User: The target is a DUF2059 domain-containing protein from Labrys: MLRLRTACLGLAFAFIGVNSLHADDAGRLAQAKEIIVLARTTDNMRKLFPTFLSQMKPMLMRQGADEKTAVEFSKRFAERLDKDLDKFVDLAAQVYAREFSEEDLANLIAFYKSPTGQKMVEKQPVIAQFMATVGMRWGQQVGSEVMGEYLKERAGNKSATP

The starting design is a 90-residue minibinder: MDELERFMEEAGFSEETKRRARKIAADAREEALTSPDKAEVLRRVRRRLDEFARRARASGEDPKAVPLLVLMLYVKALFDILGAVAAGLS

The predicted pose of the binder on its target:
């Protein structure tokens, strides 16, 4: 199937994506952008900006910048961060549109709009925090047990006392 | 990273100062990927950079170049953290 040609045969109905016959890159990009918004990806990234920017001005001044320079630089940086997030959305949408069919994107939108999907998005930070704690505790426990077994084996393998 | 290394070389930082800068960047990147509290990673990086700057000045590094290196490391840490947030797809 040629990328720019829209002619589809009935045999393409199940495999070649007859439904994609009417899909275009703009439509899939719009679906992908909706998914990024529903998943709150850029919203979560924006939540870090206040912490970063609030530390930038006093950090620059501790390094010798006068207040006027520190304020101006911080302001320009904040404006650039907003612009860079817009570019991120465009790039991420292109990845989604490339990797997922129109049907996949529609299913993802339906999931993220569902009550369970919204709950998963809302709970992701708490889950991630608990999983990091669980993983650290598990790694410490395994490490202690393996080291103890290793040391016991070395003690058991020592030669008989002369 | 190419830009960080090029700047440090062109600015004539000592090998010890460059080593400390690389360690701050490497630790920030690792914590960006593994720590659930990304704002706290930024605060830790800032505190490490304050100490780094004091040590760099005490060791005679160029006082005009140290602030630029500090800023580059701080900005790099932010973007490492933002990339980790984006890769988590939450």
């Amino acid at each position: 199937m040629l990328r720019l040609r829209t002619a589809c045969l009935g045999l393409a109905f199940a495999f070649i994506g007859v439904n994609s016959l009417h899909a275009d890159d703009a439509g899939r990009l719009a679906q992908a952008k909706e998914i990024i918004v529903l998943a709150r990806t850029t919203d979560n990234m924006r939540k870090l900006f206040p912490t970063f920017l609030s530390q930038m001005k006093p950090m620059l001044m501790r390094q010798g910048a006068d207040e006027k320079t520190a304020v101006e630089f911080s302001k320009r940086f904040a404006e650039r961060l907003d612009k860079d997030l817009d570019k991120f959305v465009d790039l991420a949408a292109q990845v989604y549109a490339r990797e997922f069919s129109e049907e996949d994107l529609a299913n993802l939108i339906a999931f993220y709009k569902s009550p369970t999907g919204q709950k998963m998005v809302e709970k992701q930070p708490v889950i991630a925090q608990f999983m990091a704690t669980v993983g650290m505790r598990w790694g410490q426990q395994v490490g202690s047990e393996v080291m103890g077994e290793y040391l016991k084996e070395r003690a058991g393998n020592k030669s008989a006392t002369p | 990273m190419d830009e960080l290394e090029r700047f440090m070389e062109e600015a004539g930082f000592s090998e010890e100062t460059k080593r400390r800068a690389r360690k701050i960047a490497a630790d920030a990147r690792e914590e960006a990927l593994t720590s659930p509290d990304k704002a706290e990673v930024l605060r830790r990086v800032r505190r490490r950079l304050d100490e780094f700057a004091r040590r760099a000045r005490a060791s005679g590094e160029d006082p005009k170049a140290v602030p630029l290196l500090v800023l580059m490391l701080y900005v790099k840490a932010l973007f490492d953290i933002l990339g980790a947030v984006a890769a988590g797809l939450s």

Where do they meet?

Expert: The target offers a largely helical site, with a hydrophobic surface including Met45, Leu48, Phe49, Phe52, Met56, Met59, Phe77 and Leu81, and polar neighbours Gln55, Arg62 and Gln63. The binder meets it mainly through helices 3 and 4. All structures and binding outcomes here come from computer prediction, with nothing measured in an assay. Each step is compared with the reference, the best design so far, initially the starting one.

User: What does P67K+Y74N do to binding?

Expert: It greatly weakens predicted binding. In binder helix 4, Pro67 rests against target Gln63, while Tyr74 lies against target Phe52, Met56 and Met59 and hydrogen-bonds to Gln55 and the Phe52 backbone. The variant has no reliable modelled placement. Losing the large ring is a plausible cause, but the new lysine could also contribute.

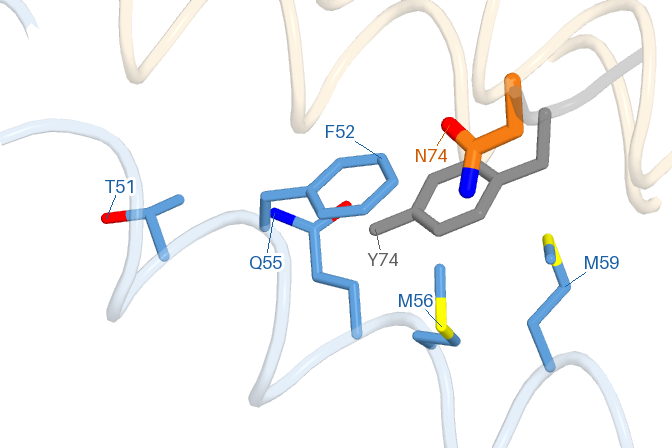
Y74N near target Phe52, Gln55, Met56 and Met59, with the old side chain gray, the new one orange and target residues blue. Here and below, any dashes link polar atoms that lie close in one sampled model; the text counts only contacts that most of the models share.

User: Does L71E give better affinity than the reference?

Expert: No, far poorer predicted affinity. Binder Leu71, in helix 4, nestles against target Leu60 and Phe73. With glutamate, the binder cannot be placed with confidence, probably because burying a charge among hydrophobic side chains is costly.

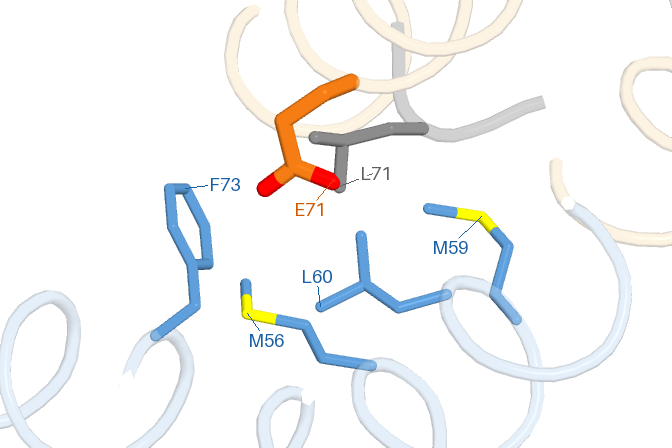
L71E near target Met56, Met59, Leu60 and Phe73.

User: If I order D50E+V75A, should I expect better or worse binding?

Expert: Worse; predicted binding drops. In binder helix 3, Glu50 keeps the salt bridge Asp50 makes with target Arg62. In helix 4, Val75 presses against target Phe77, whereas Ala75 only grazes Phe77 and Phe52. Binder Tyr74 also loses target Met56. Thinner hydrophobic packing seems the likelier cause, though neither substitution is tested alone.

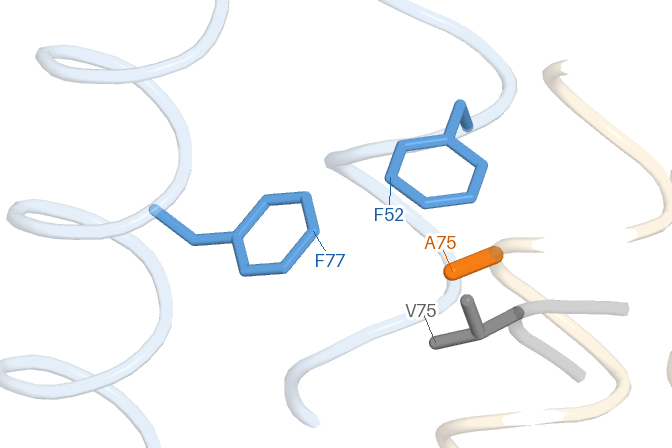
V75A near target Phe52 and Phe77.

User: Does L82V bind more tightly?

Expert: No, less tightly in the prediction. Binder Leu82, in helix 4, reaches target Met45 and Phe49, and the shorter valine keeps only Met45. Binder Ile81 picks up target Leu48, which apparently does not make up for the lost reach.

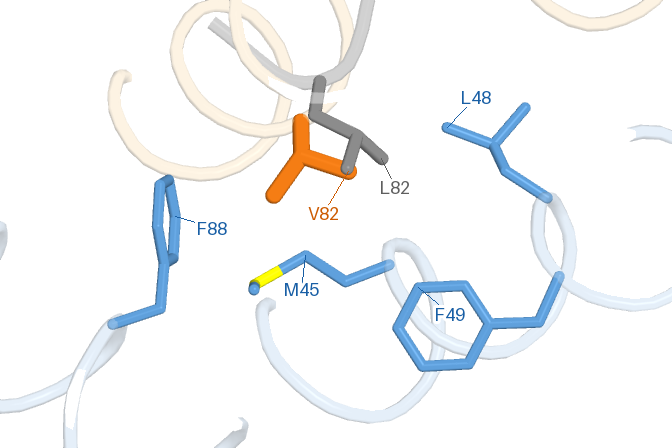
L82V near target Met45, Leu48, Phe49 and Phe88.

User: What is the effect of A53G?

Expert: It greatly strengthens predicted binding, and this variant becomes the reference. Binder position 53, in helix 3, only brushes target Gln63 with either residue. Elsewhere, binder Arg57 gains a hydrogen bond to the target's Arg62 backbone and binder Leu71 reaches target Phe77, while binder Ala39 leaves target Thr51. Removing the methyl group may let the helices settle more snugly against the target.

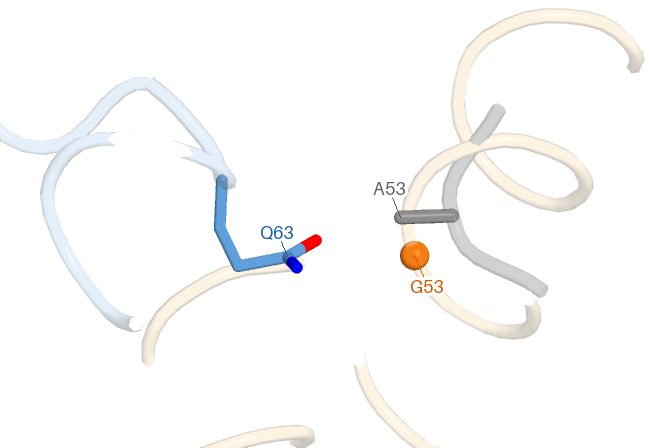
A53G near target Gln63.

User: Does R46V improve affinity?

Expert: No, predicted affinity is about equal, so the reference stays. Binder Arg46, in helix 3, hydrogen-bonds to target Gln55 and lies along Gln55 and Met59, but sits near the similarly charged Arg62. Valine keeps the packing and removes both the hydrogen bond and the repulsion, which may offset each other. Binder Arg57 also gains a hydrogen bond to the target's Gln63 backbone.

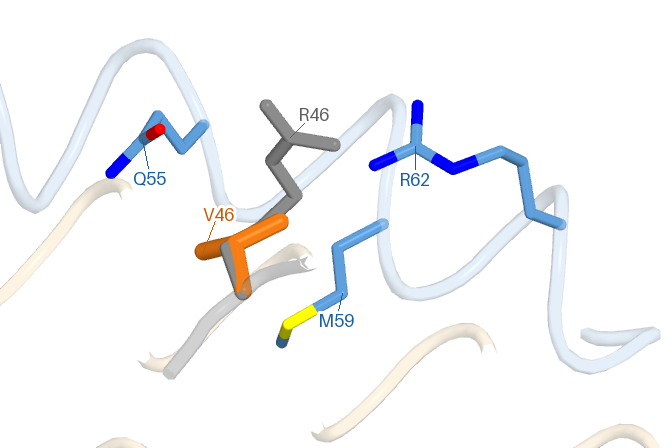
R46V near target Gln55, Met59 and Arg62.

User: I'm considering K38R. Is it better or worse?

Expert: Neither; predicted binding is about the same, and Lys38 stays. In binder helix 3, lysine and arginine both lean on target Leu48, so one long, positive side chain seems to stand in for the other.

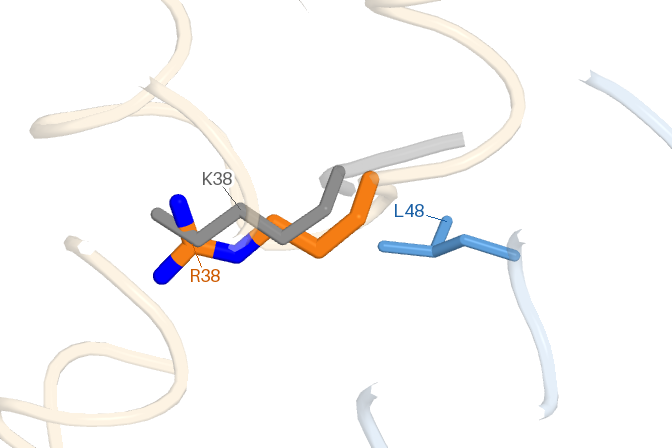
K38R near target Leu48.

User: Does G53N hold the target more tightly?

Expert: No, it is predicted to hold far less tightly. Binder Gly53 brushes target Gln63, and asparagine only skims Gln63 and Arg62, but the whole binder shifts. Its Ala39 regains target Thr51, while its Arg57 loses the backbone bond to target Arg62, and its Arg46 and Leu71 lose target Met59 and Met56 respectively. With glycine also ahead of alanine, this suggests there is little room here.

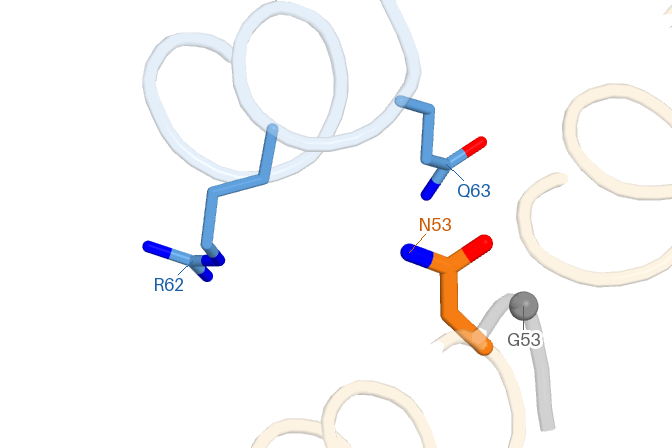
G53N near target Arg62 and Gln63.

User: How does R46I affect binding?

Expert: Predicted binding holds steady, and the reference is unchanged. Binder Ile46 still touches target Gln55 but gives up arginine's hydrogen bond, its Met59 contact and its repulsion with Arg62. Binder Leu49 takes up target Met59, while binder Tyr74 loses its bond to Gln55. As with valine, arginine looks replaceable.

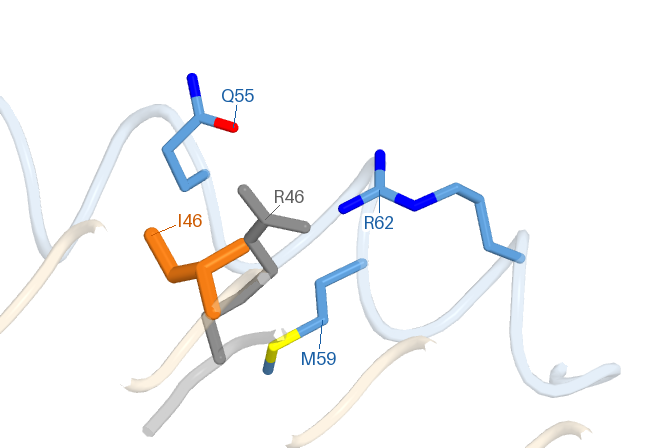
R46I near target Gln55, Met59 and Arg62.

User: Is affinity higher with R46M+P67G?

Expert: No, predicted affinity is poorer. Binder Met46 keeps arginine's packing with target Gln55 and Met59, without the side-chain hydrogen bond. Binder Gly67 retains little of proline's contact with target Gln63, and binder Arg57 loses its Gln63 packing and Arg62 backbone bond, despite some new contacts elsewhere. Since position 46 tolerates other hydrophobic residues, the flexible glycine is the likelier culprit, though that is unproven.

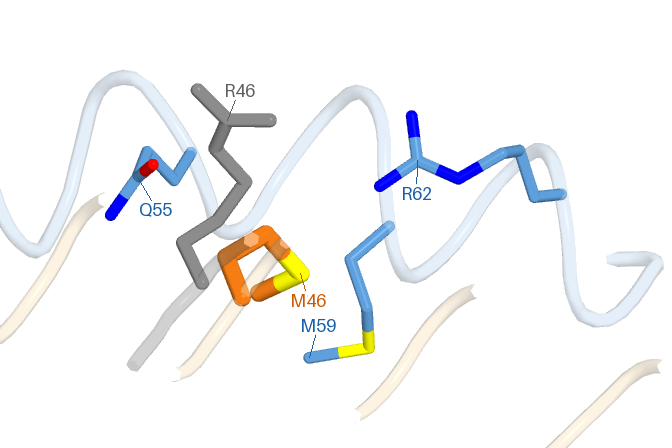
R46M near target Gln55, Met59 and Arg62.

User: Would V70H be a better or worse one to order?

Expert: Much worse; predicted binding drops sharply. Binder Val70, in helix 4, fits against target Met59 and Gln63. Histidine adds a hydrogen bond to Gln63 but loses Met59, while binder Leu71 loses target Phe77 and binder Tyr74 its bond to target Gln55. The bulkier polar ring probably unsettles packing worth more than its new bond.

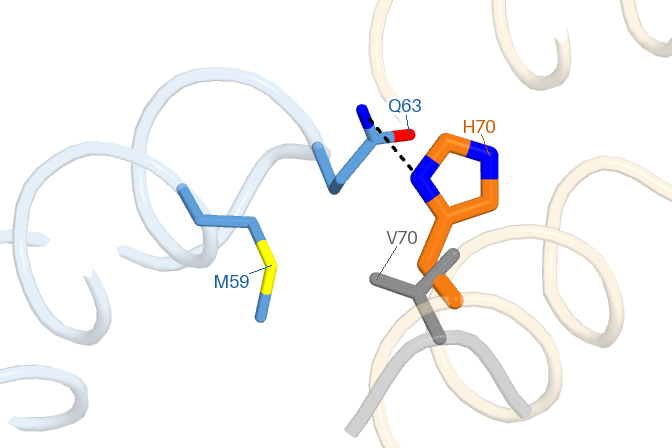
V70H near target Met59 and Gln63.

User: Does Y74W bind more tightly?

Expert: No, just as tightly by prediction, so tyrosine stays. Binder Trp74 keeps the contacts with target Phe52, Met56 and Met59, and the hydrogen bond to the Phe52 backbone. It rests against Gln55 without bonding to it, and binder Leu49 gains target Met59. Either large ring with a hydrogen-bond donor appears to suit.

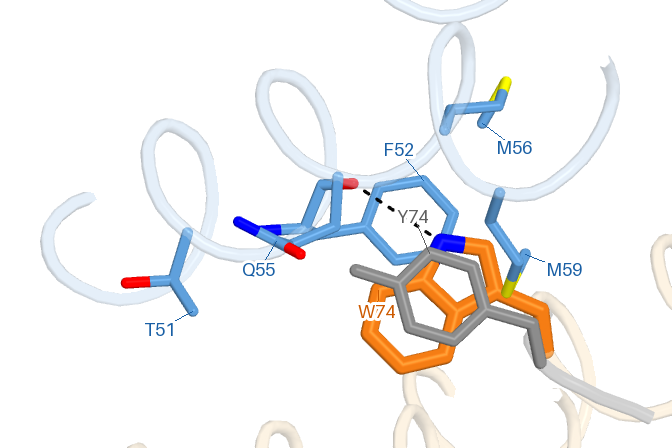
Y74W near target Phe52, Gln55, Met56 and Met59.

User: What does L78M do?

Expert: It weakens predicted binding. Binder Leu78, in helix 4, touches target Phe52 and Leu81; methionine trades Leu81 for Phe77. Binder Leu82 gains target Phe52, but binder Tyr74 loses its Phe52 packing and Gln55 bond, and binder Leu71 loses Phe77. The flexible, unbranched chain may fit this space less well.

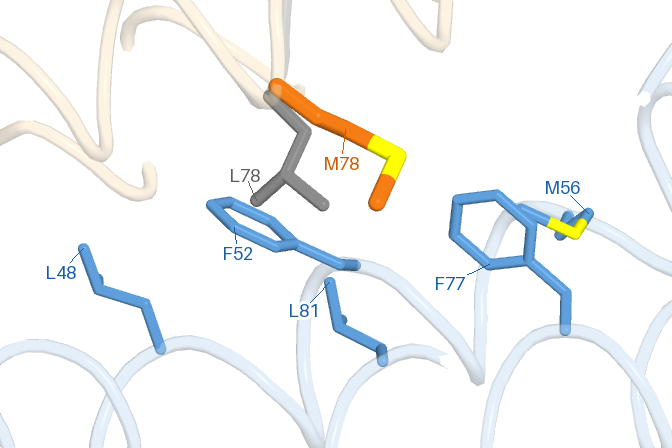
L78M near target Leu48, Phe52, Phe77 and Leu81.

User: Does R47S+Y74M offer better affinity?

Expert: No, poorer affinity is expected. Binder position 47, in helix 3, makes no lasting target contact with either residue. Binder Met74 touches target Phe52, Gln55 and Met59 but lacks tyrosine's hydrogen bonds and Met56 contact, and binder Leu71 loses target Phe77. That points to position 74, though the serine could act indirectly.

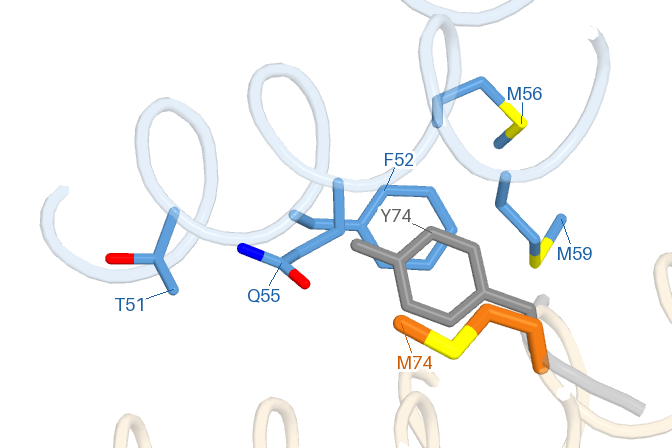
Y74M near target Phe52, Gln55, Met56 and Met59.

User: I'm weighing R46Q+V66I. Better or worse?

Expert: Worse; modelled binding falls. Binder Gln46 keeps target Met59 but loses arginine's hold on Gln55. Binder position 66, in helix 4, only grazes target Gln63 as valine or isoleucine. Binder Leu49 gains Met59, and binder Arg57 loses its packing with Gln63. These contacts do not settle which substitution is responsible.

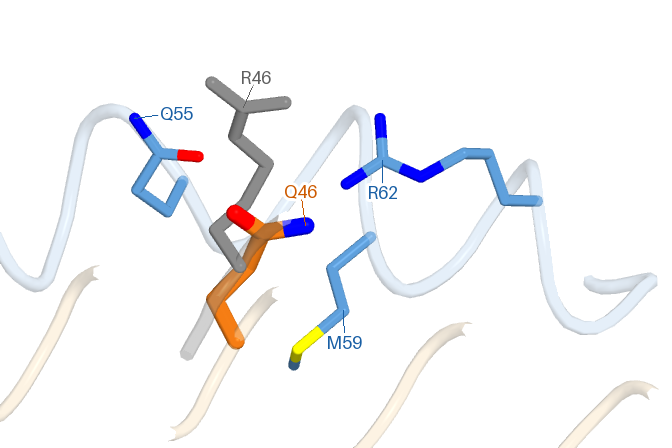
R46Q near target Gln55, Met59 and Arg62.

User: Does K38A+L78F bind more tightly?

Expert: Yes, more tightly in the prediction, and both substitutions enter the reference. Binder Ala38 keeps little of lysine's contact with target Leu48. Binder Phe78 retains leucine's contacts with target Phe52 and Leu81 and adds Leu48 and Phe49. Binder Ile81 and Leu82 also gain target Leu48, and binder Ala86 gains Met45, though binder Leu71 loses Phe77. The ring plausibly fills the hydrophobic surface better, but its effect is not separated from that of K38A.

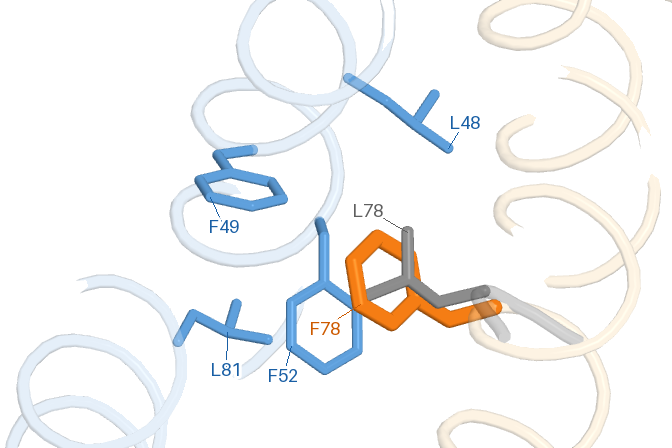
L78F near target Leu48, Phe49, Phe52 and Leu81.

User: What happens to binding with R43N+A86M?

Expert: Predicted binding weakens. In binder helix 3, Asn43 hydrogen-bonds to target Gln55, which Arg43 only brushes. In helix 4, Met86 adds target Thr41 and Ala92 to alanine's contacts with Met45 and Phe88. Other contacts shift both ways, with binder Leu42 and Ile81 losing target Leu48 and binder Arg46 losing its Gln55 packing. Local gains may come at the neighbours' expense, but either substitution could be the cause.

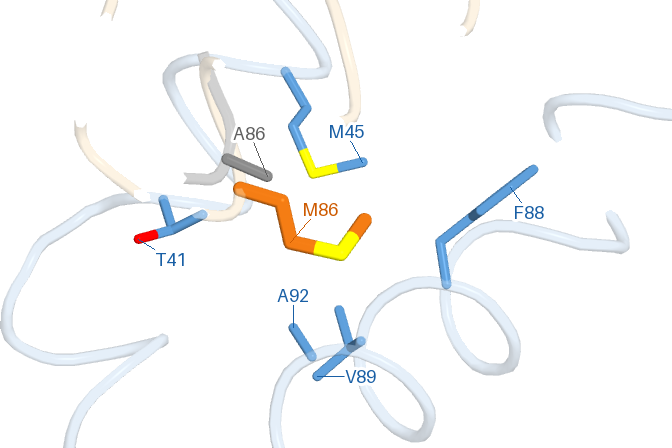
A86M near target Thr41, Met45, Phe88 and Ala92.

User: Does F78E+G88K raise affinity?

Expert: No, predicted affinity is far poorer. Binder Phe78 sits among target Leu48, Phe49, Phe52 and Leu81, while binder Gly88, in a loop, skims target Gln124. No dependable bound arrangement emerges for the variant. A charge in that hydrophobic cluster is the likely problem, although the lysine cannot be excluded.

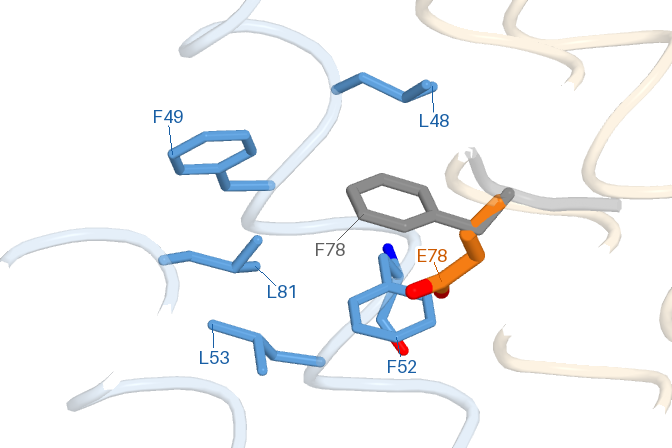
F78E, laid onto the earlier design's pose, near target Leu48, Phe49, Phe52 and Leu81.

User: Which design comes out best?

Expert: The one carrying K38A+A53G+L78F, which has a confidently modelled interface and is predicted to bind far better than the start: MDELERFMEEAGFSEETKRRARKIAADAREEALTSPDAAEVLRRVRRRLDEFGRRARASGEDPKAVPLLVLMLYVKAFFDILGAVAAGLS

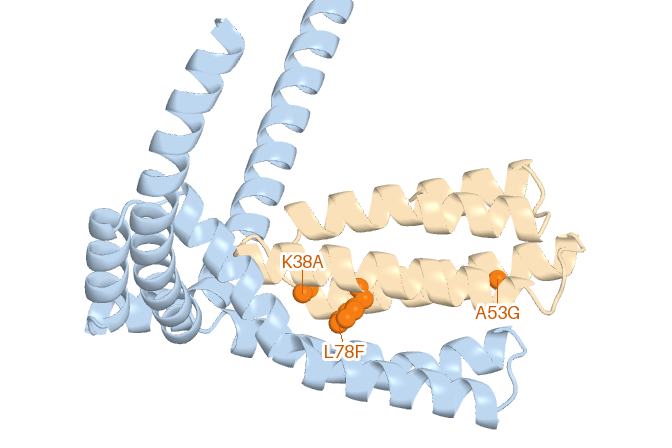
The final complex, with the target pale blue, the binder pale orange and side chains that differ from the start as orange spheres.

User: What does this target want from a binder?

Expert: The predictions favor a well-fitted hydrophobic face on binder helix 4. They favor valine at 70 against target Met59, leucine at 71 against Leu60 and Phe73, tyrosine or tryptophan at 74 bonding to the Phe52 backbone, and leucine at 82 reaching Phe49. Paired substitutions also suggest phenylalanine at binder position 78, and keeping Val75 and Pro67.

On binder helix 3, they favor glycine at 53, which seems to help Arg57 bond to the target's Arg62 backbone. Binder Asp50 keeps its salt bridge with that same arginine, while position 46 accepts arginine, valine or isoleucine.

The predictions disfavor charges in the hydrophobic face, shortening its side chains, adding bulk at binder position 53, and giving up good packing for an extra hydrogen bond.